Changes to a nanobody against a bacterial CARDB domain-containing protein

The target, a CARDB domain-containing protein from bacteria: MTTGRLGAVDLSATTNTLVYTVPASTIATVSINVANRNATPIAIRLAHLNGAIGTLGNEDYIEYDFVIPGNETLERTGIVMAATHTIVAYSDTANVSVQVYGWEELT

The starting nanobody, numbered sequentially along its chain: QVQLVESGGGLVQSGDSLRLSCTASGRISSFYVVGWYRQAPGKRRELVADIYNDGSTNYADSVKGRFTISRDNTKDTVYLQMNSLKPEDTAVYYCNADGYTELDAYWGKGTQVTVSS

Backbone model:
Amino acid sequence: MTTGRLGAVDLSATTNTLVYTVPASTIATVSINVANRNATPIAIRLAHLNGAIGTLGNEDYIEYDFVIPGNETLERTGIVMAATHTIVAYSDTANVSVQVYGWEELT
Amino acid sequence: QVQLVESGGGLVQSGDSLRLSCTASGRISSFYVVGWYRQAPGKRRELVADIYNDGSTNYADSVKGRFTISRDNTKDTVYLQMNSLKPEDTAVYYCNADGYTELDAYWGKGTQVTVSS
């Protein structure tokens, strides 16, 4: 059972970016934290995919162009993920930190 | 930018083996995960097996014990060894390689595998 910070990225602007992939033979329960390091508002997207980043579809979004005010954060919790599921994040603006944390359990 | 070329598909009998190859035009080791998906007529594309940059592997339940994924970084190639083939394995098999952003996500054109009973 692995716990703690499972993935972290500093987002580039306007590019879907892989944050975390659940390992083989594993389930994970995670929270996602997004910190806006800009003084102005930004729009972010968060997606939970049943596969790798190249399989992203509209049904995968859990947040789409959600506005985070300057210097504020967003947290989403209780995300249950199966093996090979991914968290993908996007921001319209750079200087946005994304962390995925929680625990992993072998199946 | 990177092209993925599948080969090794064909028509075989139930119980036969096939080995699929996926060769990348760039370094296969630069991708976080490389894997095989399949799509049968009228069904959604499903993951068959993938291999991660740390060498760990994952398999769909329907192929565990019969299929083996492997990677040869010196040839920039990922293989899918398919043993004990069943008619239910009939599909177009696609190679997929994903890096850390959407700019490094690629699909091959697919190779047909047909298993007759």
């Amino acid at each position: 059972m692995t716990t703690g910070r499972l993935g972290a990225v500093d987002l580039s602007a306007t590019t879907n970016t892989l944050v975390y992939t659940v390992p083989a033979s594993t389930i994970a329960t995670v929270s996602i934290n997004v910190a806006n390091r800009n003084a102005t508002p930004i729009a972010i997207r968060l997606a939970h995919l049943n596969g790798a980043i190249g399989t992203l579809g509209n049904e995968d979004y859990i947040e789409y162009d959600f506005v985070i005010p300057g210097n504020e954060t967003l947290e989403r919790t209780g995300i249950v993920m199966a093996a090979t599921h991914t968290i993908v994040a996007y921001s319209d603006t750079a200087n946005v930190s994304v962390q995925v944390y929680g625990w992993e359990e072998l199946t | 930018q990177v092209q993925l070329v599948e080969s090794g598909g064909g028509l075989v009998q139930s119980g036969d083996s096939l080995r699929l190859s996926c060769t990348a035009s760039g370094r296969i080791s630069s991708f976080y995960v490389v894997g095989w998906y399949r799509q049968a007529p009228g069904k959604r594309r499903e993951l068959v097996a993938d291999i991660y940059n740390d060498g760990s592997t994952n398999y769909a339940d329907s192929v565990k014990g019969r299929f083996t994924i492997s990677r040869d970084n010196t040839k920039d190639t990922v293989y899918l060894q398919m043993n004990s083939l069943k008619p239910e394995d009939t599909a177009v098999y696609y190679c997929n390689a994903d890096g850390y952003t959407e700019l490094d996500a690629y699909w091959g054109k697919g190779t047909q595998v047909t298993v007759s009973s």

All structures and binding outcomes described here are computed predictions, not measurements.

1. Q: What happens when the binder takes Y32Q in CDR1 and E102D in CDR3? A: The mutant scores below the starting design. Before the changes, binder Tyr32 rests against target Leu18 and Thr21, while binder Glu102 hydrogen-bonds to both the backbone and the side chain of target Asn16. Afterward, the nanobody cannot be placed reliably on the target. Losing the aromatic ring may cost packing, but the effects of the two changes cannot be separated.

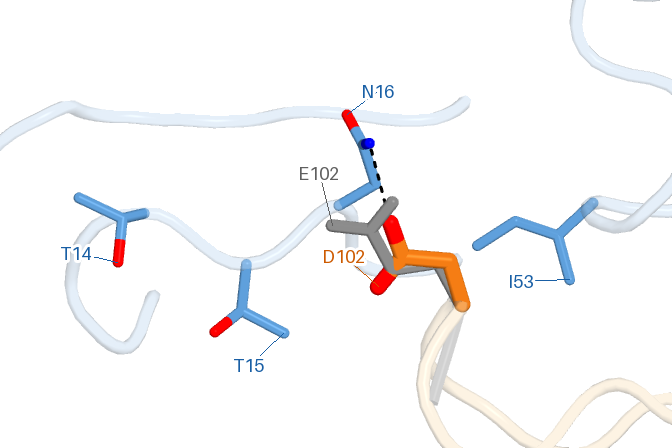
E102D beside target Thr14, Thr15, Asn16 and Ile53, with the old side chain gray, the new one orange and the target's residues blue. Dashes in these pictures mark polar contacts in a single prediction; only those that persist from model to model count as bonds in the text.

2. Q: How does D98V, in CDR3, compare with the starting design? A: It is predicted to destabilize the complex. Binder Asp98 lies against a target loop, touching Ala52 and Ile53 and hydrogen-bonding to the backbone of Gly54. With valine, no dependable binding arrangement emerges. A valine side chain cannot form hydrogen bonds, which suggests that this loop needs a polar partner.

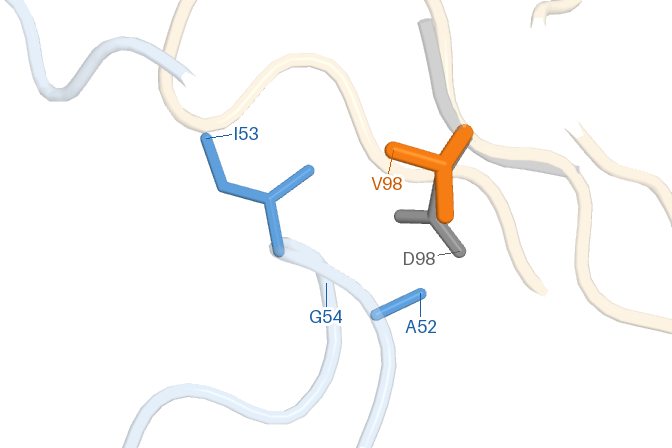
D98V laid onto the earlier design's pose, with target Ala52, Ile53 and Gly54.

3. Q: What about D50F in CDR2 together with D98G? A: The pair is disfavored by the calculation. Binder Asp50 has no consistent contact with the target, whereas Asp98 engages the target's Ala52 to Gly54 loop. The mutant's placement is uncertain. Glycine removes the side chain facing that loop, a plausible cost, though the bulky phenylalanine could also contribute.

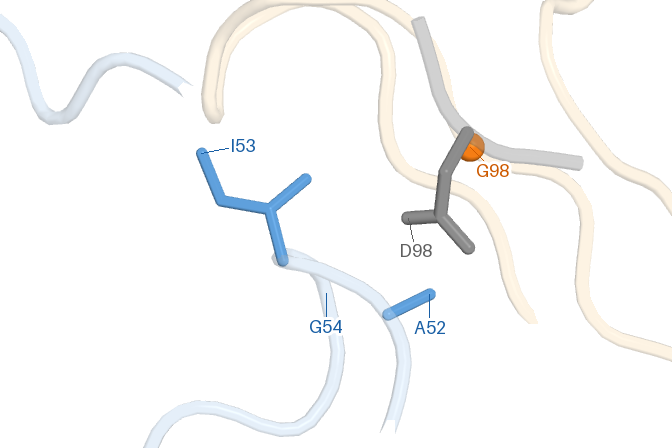
D98G near target Ala52, Ile53 and Gly54.

4. Q: How do two CDR3 changes, D98F and Y100V, fare together? A: Predicted affinity decreases. Binder Tyr100 lies against Leu18, in a target strand, and their backbones share a hydrogen bond. Valine offers less surface for such packing, and phenylalanine at 98 has no polar group for target Gly54. Either could matter, but the modelled complex is too uncertain to reveal the new contacts.

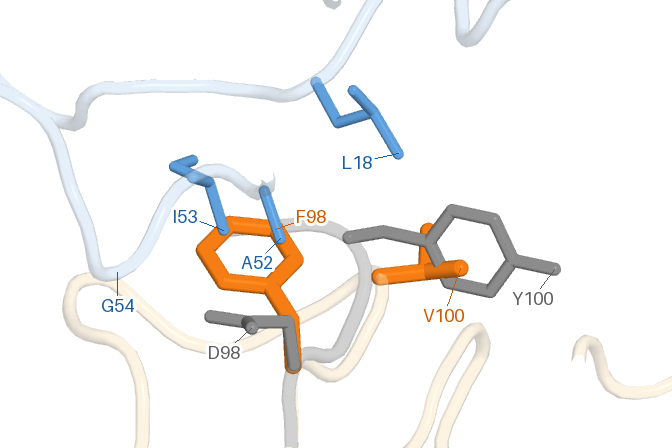
D98F and Y100V laid onto the earlier design's pose, with target Leu18, Ala52, Ile53 and Gly54.

5. Q: What follows from G99M and L103T, also in CDR3? A: The combination is predicted to be harmful. Binder Gly99 only grazes target Leu18 and Ile53, while binder Leu103 leans on target Thr15. The mutant has no well-defined position on the target. Methionine may need more room than is available, or threonine may be too short to replace leucine.

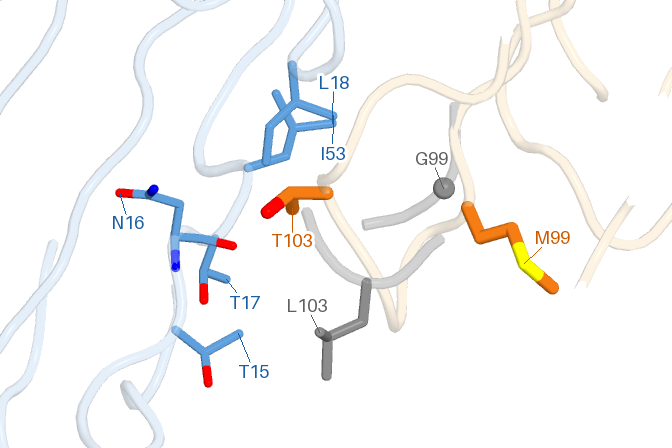
L103T and G99M laid onto the earlier design's pose, with target Thr15 to Leu18 and Ile53.

6. Q: Where does Y52S, in CDR2, leave the design? A: It scores below the starting sequence. Binder Tyr52 sits against Thr21 in a target strand, and with serine the calculation finds no convincing complex. Serine keeps a hydroxyl but gives up the ring, so the reach and packing surface of tyrosine are probably what is missed.

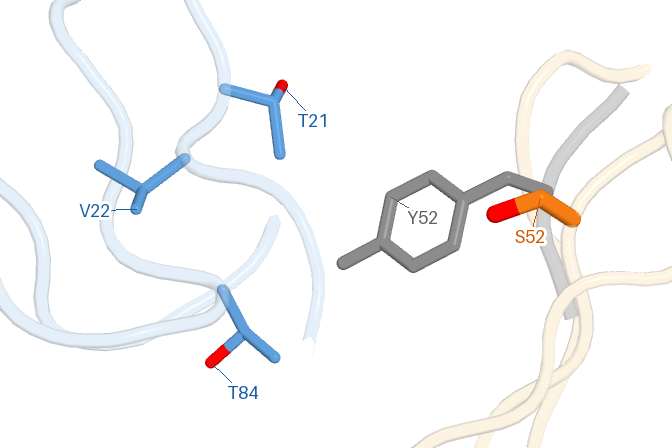
Y52S with target Thr21, Val22 and Thr84.

7. Q: What does E102Y do on its own? A: It is predicted to destabilize the complex. Binder Glu102 nestles against target Asn16 and makes several hydrogen bonds with it, none of which can be confirmed in the poorly placed mutant. A rigid aromatic ring likely suits this polar loop less well than a carboxylate, which readily accepts hydrogen bonds from amides.

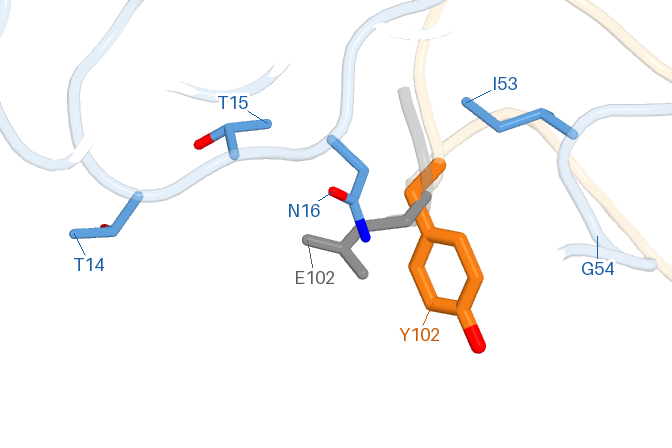
E102Y with target Thr14, Thr15, Asn16, Ile53 and Gly54.

8. Q: How does the binder respond to L103V? A: Predicted affinity decreases, and the starting design is still the current lead. Binder Leu103 touches target Thr15, but the valine mutant yields no trustworthy arrangement. Both side chains are hydrophobic, so shape is the likelier issue: valine is shorter and branches right beside the backbone.

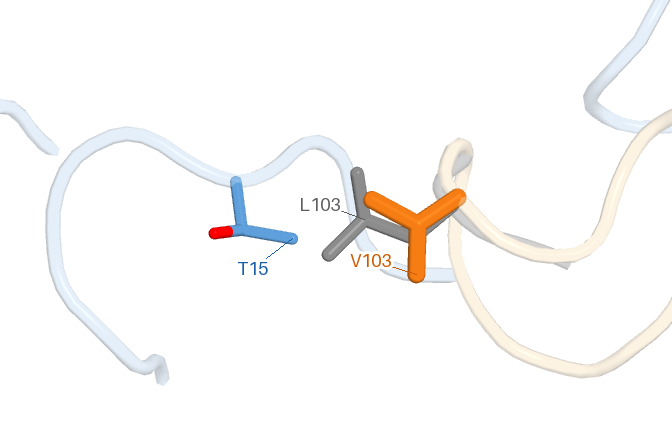
L103V next to target Thr15.

9. Q: What comes of pairing E102D with A105V in CDR3? A: The mutant scores far above the starting design and becomes the current lead. Binder Asp102 keeps every kind of contact that glutamate makes with target Asn16. Binder Val105 packs against target Gly54, which alanine only brushes, and binder Tyr32 gains a hydrogen bond to target Thr21. Valine may fill a small gap, while aspartate may hold the same bonds with less flexibility. Neither is tested alone, so the credit belongs to the pair.

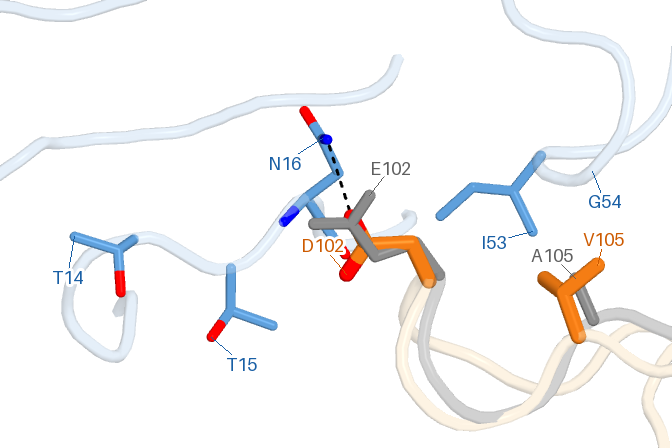
E102D and A105V with target Thr14, Thr15, Asn16, Ile53 and Gly54.

10. Q: On this new background, what do N58R in CDR2 and L103V do? A: Together they are disfavored by the calculation. Binder Arg58 keeps asparagine's packing against target Thr84 and adds hydrogen bonds to that residue and to the backbone of target Asn50. Binder Val103, however, loses leucine's steady contact with target Thr15. Since L103V alone scores below the starting design, it is the likelier cause, and the value of arginine remains unknown.

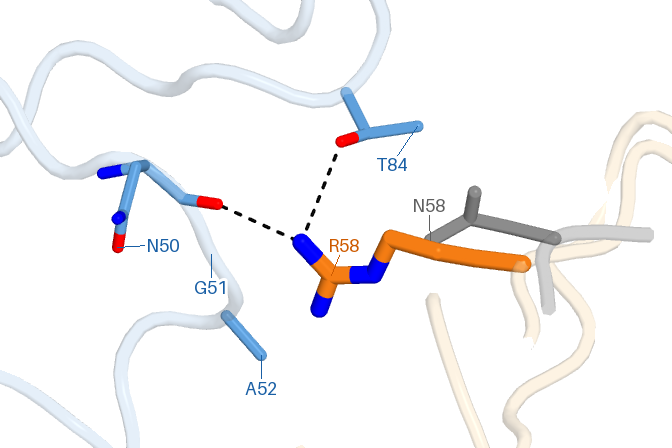
N58R with target Asn50, Gly51, Ala52 and Thr84.

11. Q: What is the effect of D98N? A: Predicted affinity increases, and the change is carried forward. Binder Asn98 still touches target Ala52 and Ile53. In the preceding lead, Asp98 hydrogen-bonds to the backbones of target Ile53 and Gly54, but asparagine keeps only the Gly54 bond. The bond from binder Tyr32 to target Thr21 also disappears, so the contacts do not explain the gain. Perhaps a neutral amide is easier to bury against this loop than a charged carboxylate.

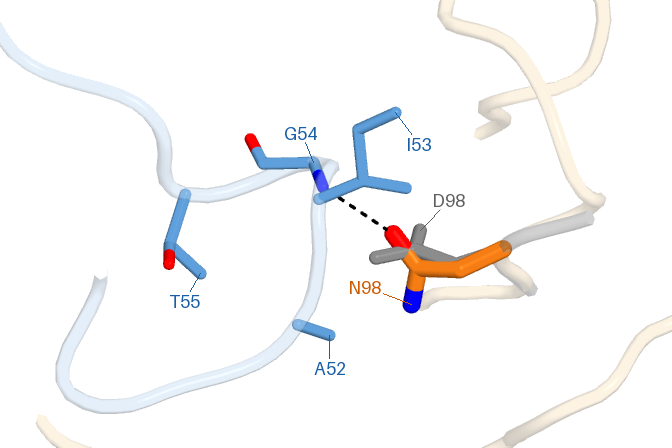
D98N with target Ala52, Ile53, Gly54 and Thr55.

12. Q: How do Y32M and Y52M compare with the current lead? A: The double mutant scores below it. In the current lead, binder Tyr32 touches target Leu18 and hydrogen-bonds to the backbone of target Ile53, while binder Tyr52 now rests on target Thr84. The methionines keep both packing contacts, but the hydrogen bond goes, as does the packing of binder Tyr100 against target Leu18. Flexible chains may support this surface less well than rings do.

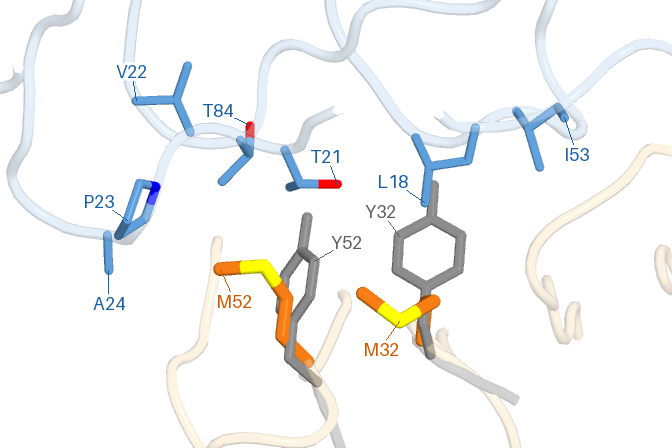
Y52M and Y32M with target residues including Leu18, Thr21, Ile53 and Thr84.

13. Q: What if the binder takes N98K? A: The change is predicted to be very harmful. Binder Asn98 fits against the target's Ala52 to Gly54 loop, whereas the lysine mutant cannot be positioned with any certainty. Lysine is long and positively charged, so it may overshoot the site or resist burial. Taken with the other substitutions here, this points to a need for a short polar side chain.

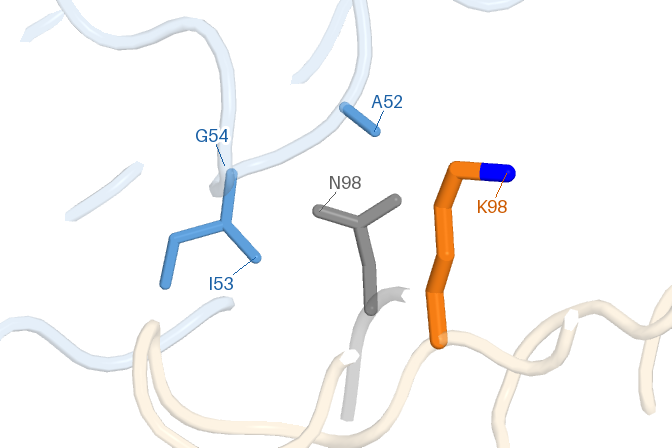
N98K with target Ala52, Ile53 and Gly54.

14. Q: What if the binder takes L103K? A: The change is predicted to stabilize the complex, and this mutant becomes the current lead. Binder Lys103 lies against target Thr15 just as leucine does, so no new contact accounts for the gain. Its long hydrocarbon stem may supply the reach that valine and threonine lack, while its charged tip could remain comfortably in water.

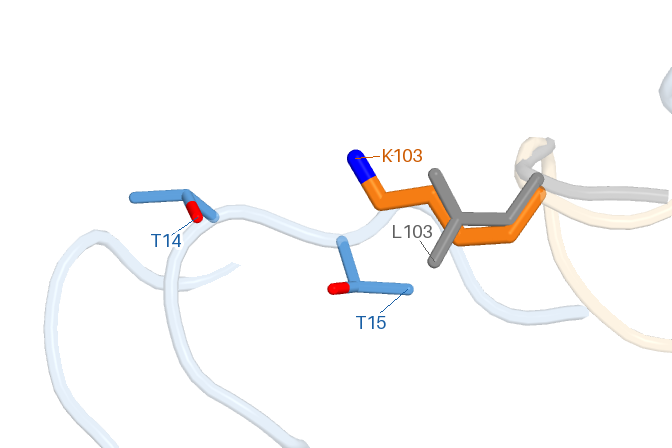
L103K beside target Thr14 and Thr15.

15. Q: How does G99P affect the design? A: Predicted affinity decreases sharply. Binder Gly99 makes only glancing contact with target Ile53, yet with proline no credible complex is found. The likely cause is backbone shape, since proline restricts angles that glycine adopts easily. That could displace its binder neighbors Asn98 and Tyr100, both of which hydrogen-bond to the target.

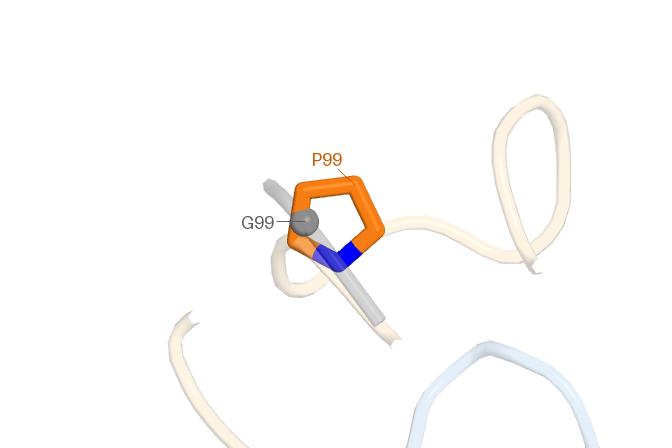
G99P laid onto the earlier design's pose, with no target residue close enough to be drawn.

16. Q: What does the calculation make of D102W? A: The mutant is strongly disfavored. Binder Asp102 holds target Asn16 through packing and hydrogen bonds, and tryptophan leaves the binding geometry unresolved. As with tyrosine at this position, a large ring probably cannot reproduce the close polar fit of an acidic side chain.

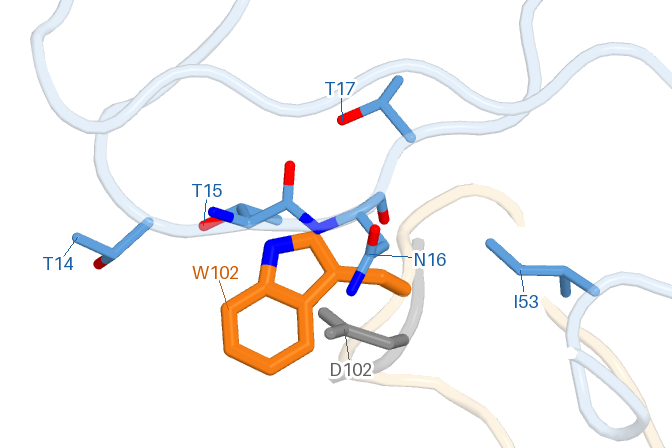
D102W laid onto the earlier design's pose, with target Thr14 to Thr17 and Ile53.

17. Q: How does V33M, in CDR1, fare? A: It scores below the current lead. Binder Val33 scarcely reaches target Ala52, and the same is true of methionine, so the contacts leave the result unexplained. One possibility is that the longer side chain disturbs packing within the nanobody itself.

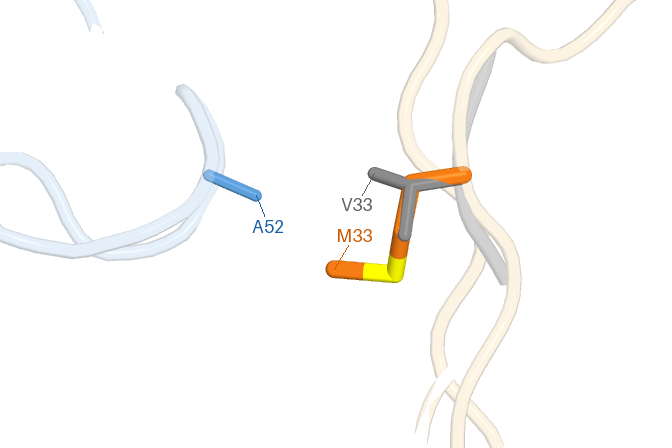
V33M near target Ala52.

18. Q: What about V33I at the same position? A: It is predicted to destabilize the complex greatly. Binder Ile33 packs against target Ala52, which valine only skims, and binder Tyr52 gains contact with target Thr21. These added contacts do not account for the loss. The extra bulk may push neighboring residues out of their preferred positions, which would fit both larger side chains scoring below valine.

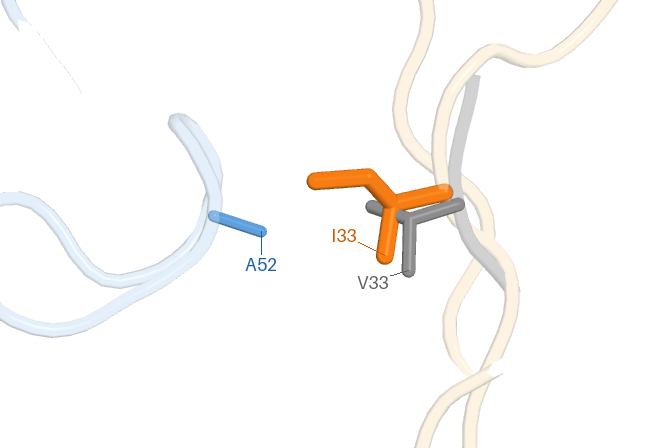
V33I near target Ala52.

The best design overall carries D98N, E102D, L103K and A105V, scores far above the start, and has a confidently predicted interface: QVQLVESGGGLVQSGDSLRLSCTASGRISSFYVVGWYRQAPGKRRELVADIYNDGSTNYADSVKGRFTISRDNTKDTVYLQMNSLKPEDTAVYYCNANGYTDKDVYWGKGTQVTVSS

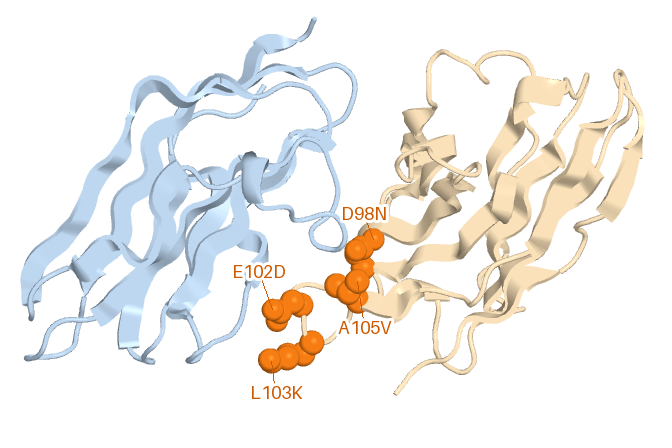
The whole final complex, with the target pale blue, the binder pale orange and the side chains that differ from the start as orange spheres.

What does this target want from a binder? The predictions favor an interface carried mainly by CDR3, which meets two stretches of the target. Along target Thr15 to Leu18, binder Tyr100 and Asp102 make backbone hydrogen bonds with Leu18 and Asn16, respectively, while binder Thr101 rests on target Thr15 and Thr17. Here the calculation favors an acidic side chain at binder position 102 and one long enough to reach target Thr15 at 103, with lysine ahead of leucine. Against target Ala52 to Gly54, it favors a short polar residue at binder position 98, preferably neutral asparagine. Binder Val105 adds packing on that loop and is favored in combination with Asp102.

Around this core, the best design keeps binder Tyr32 on target Leu18, framework Tyr37 on target Thr55, and binder Tyr52 and Asn58 on target Thr84. It also keeps binder Gly99 and Val33, which appear to matter despite having little contact with the target.

On the binder, the predictions argue against hydrophobic or long side chains at 98, proline at 99, aromatic rings at 102, short branched residues at 103, serine at 52, and methionine or isoleucine at 33. Extra contacts alone do not ensure higher predicted affinity, and the favored changes are those that preserve CDR3's hydrogen bonds to target Asn16, Leu18 and Gly54.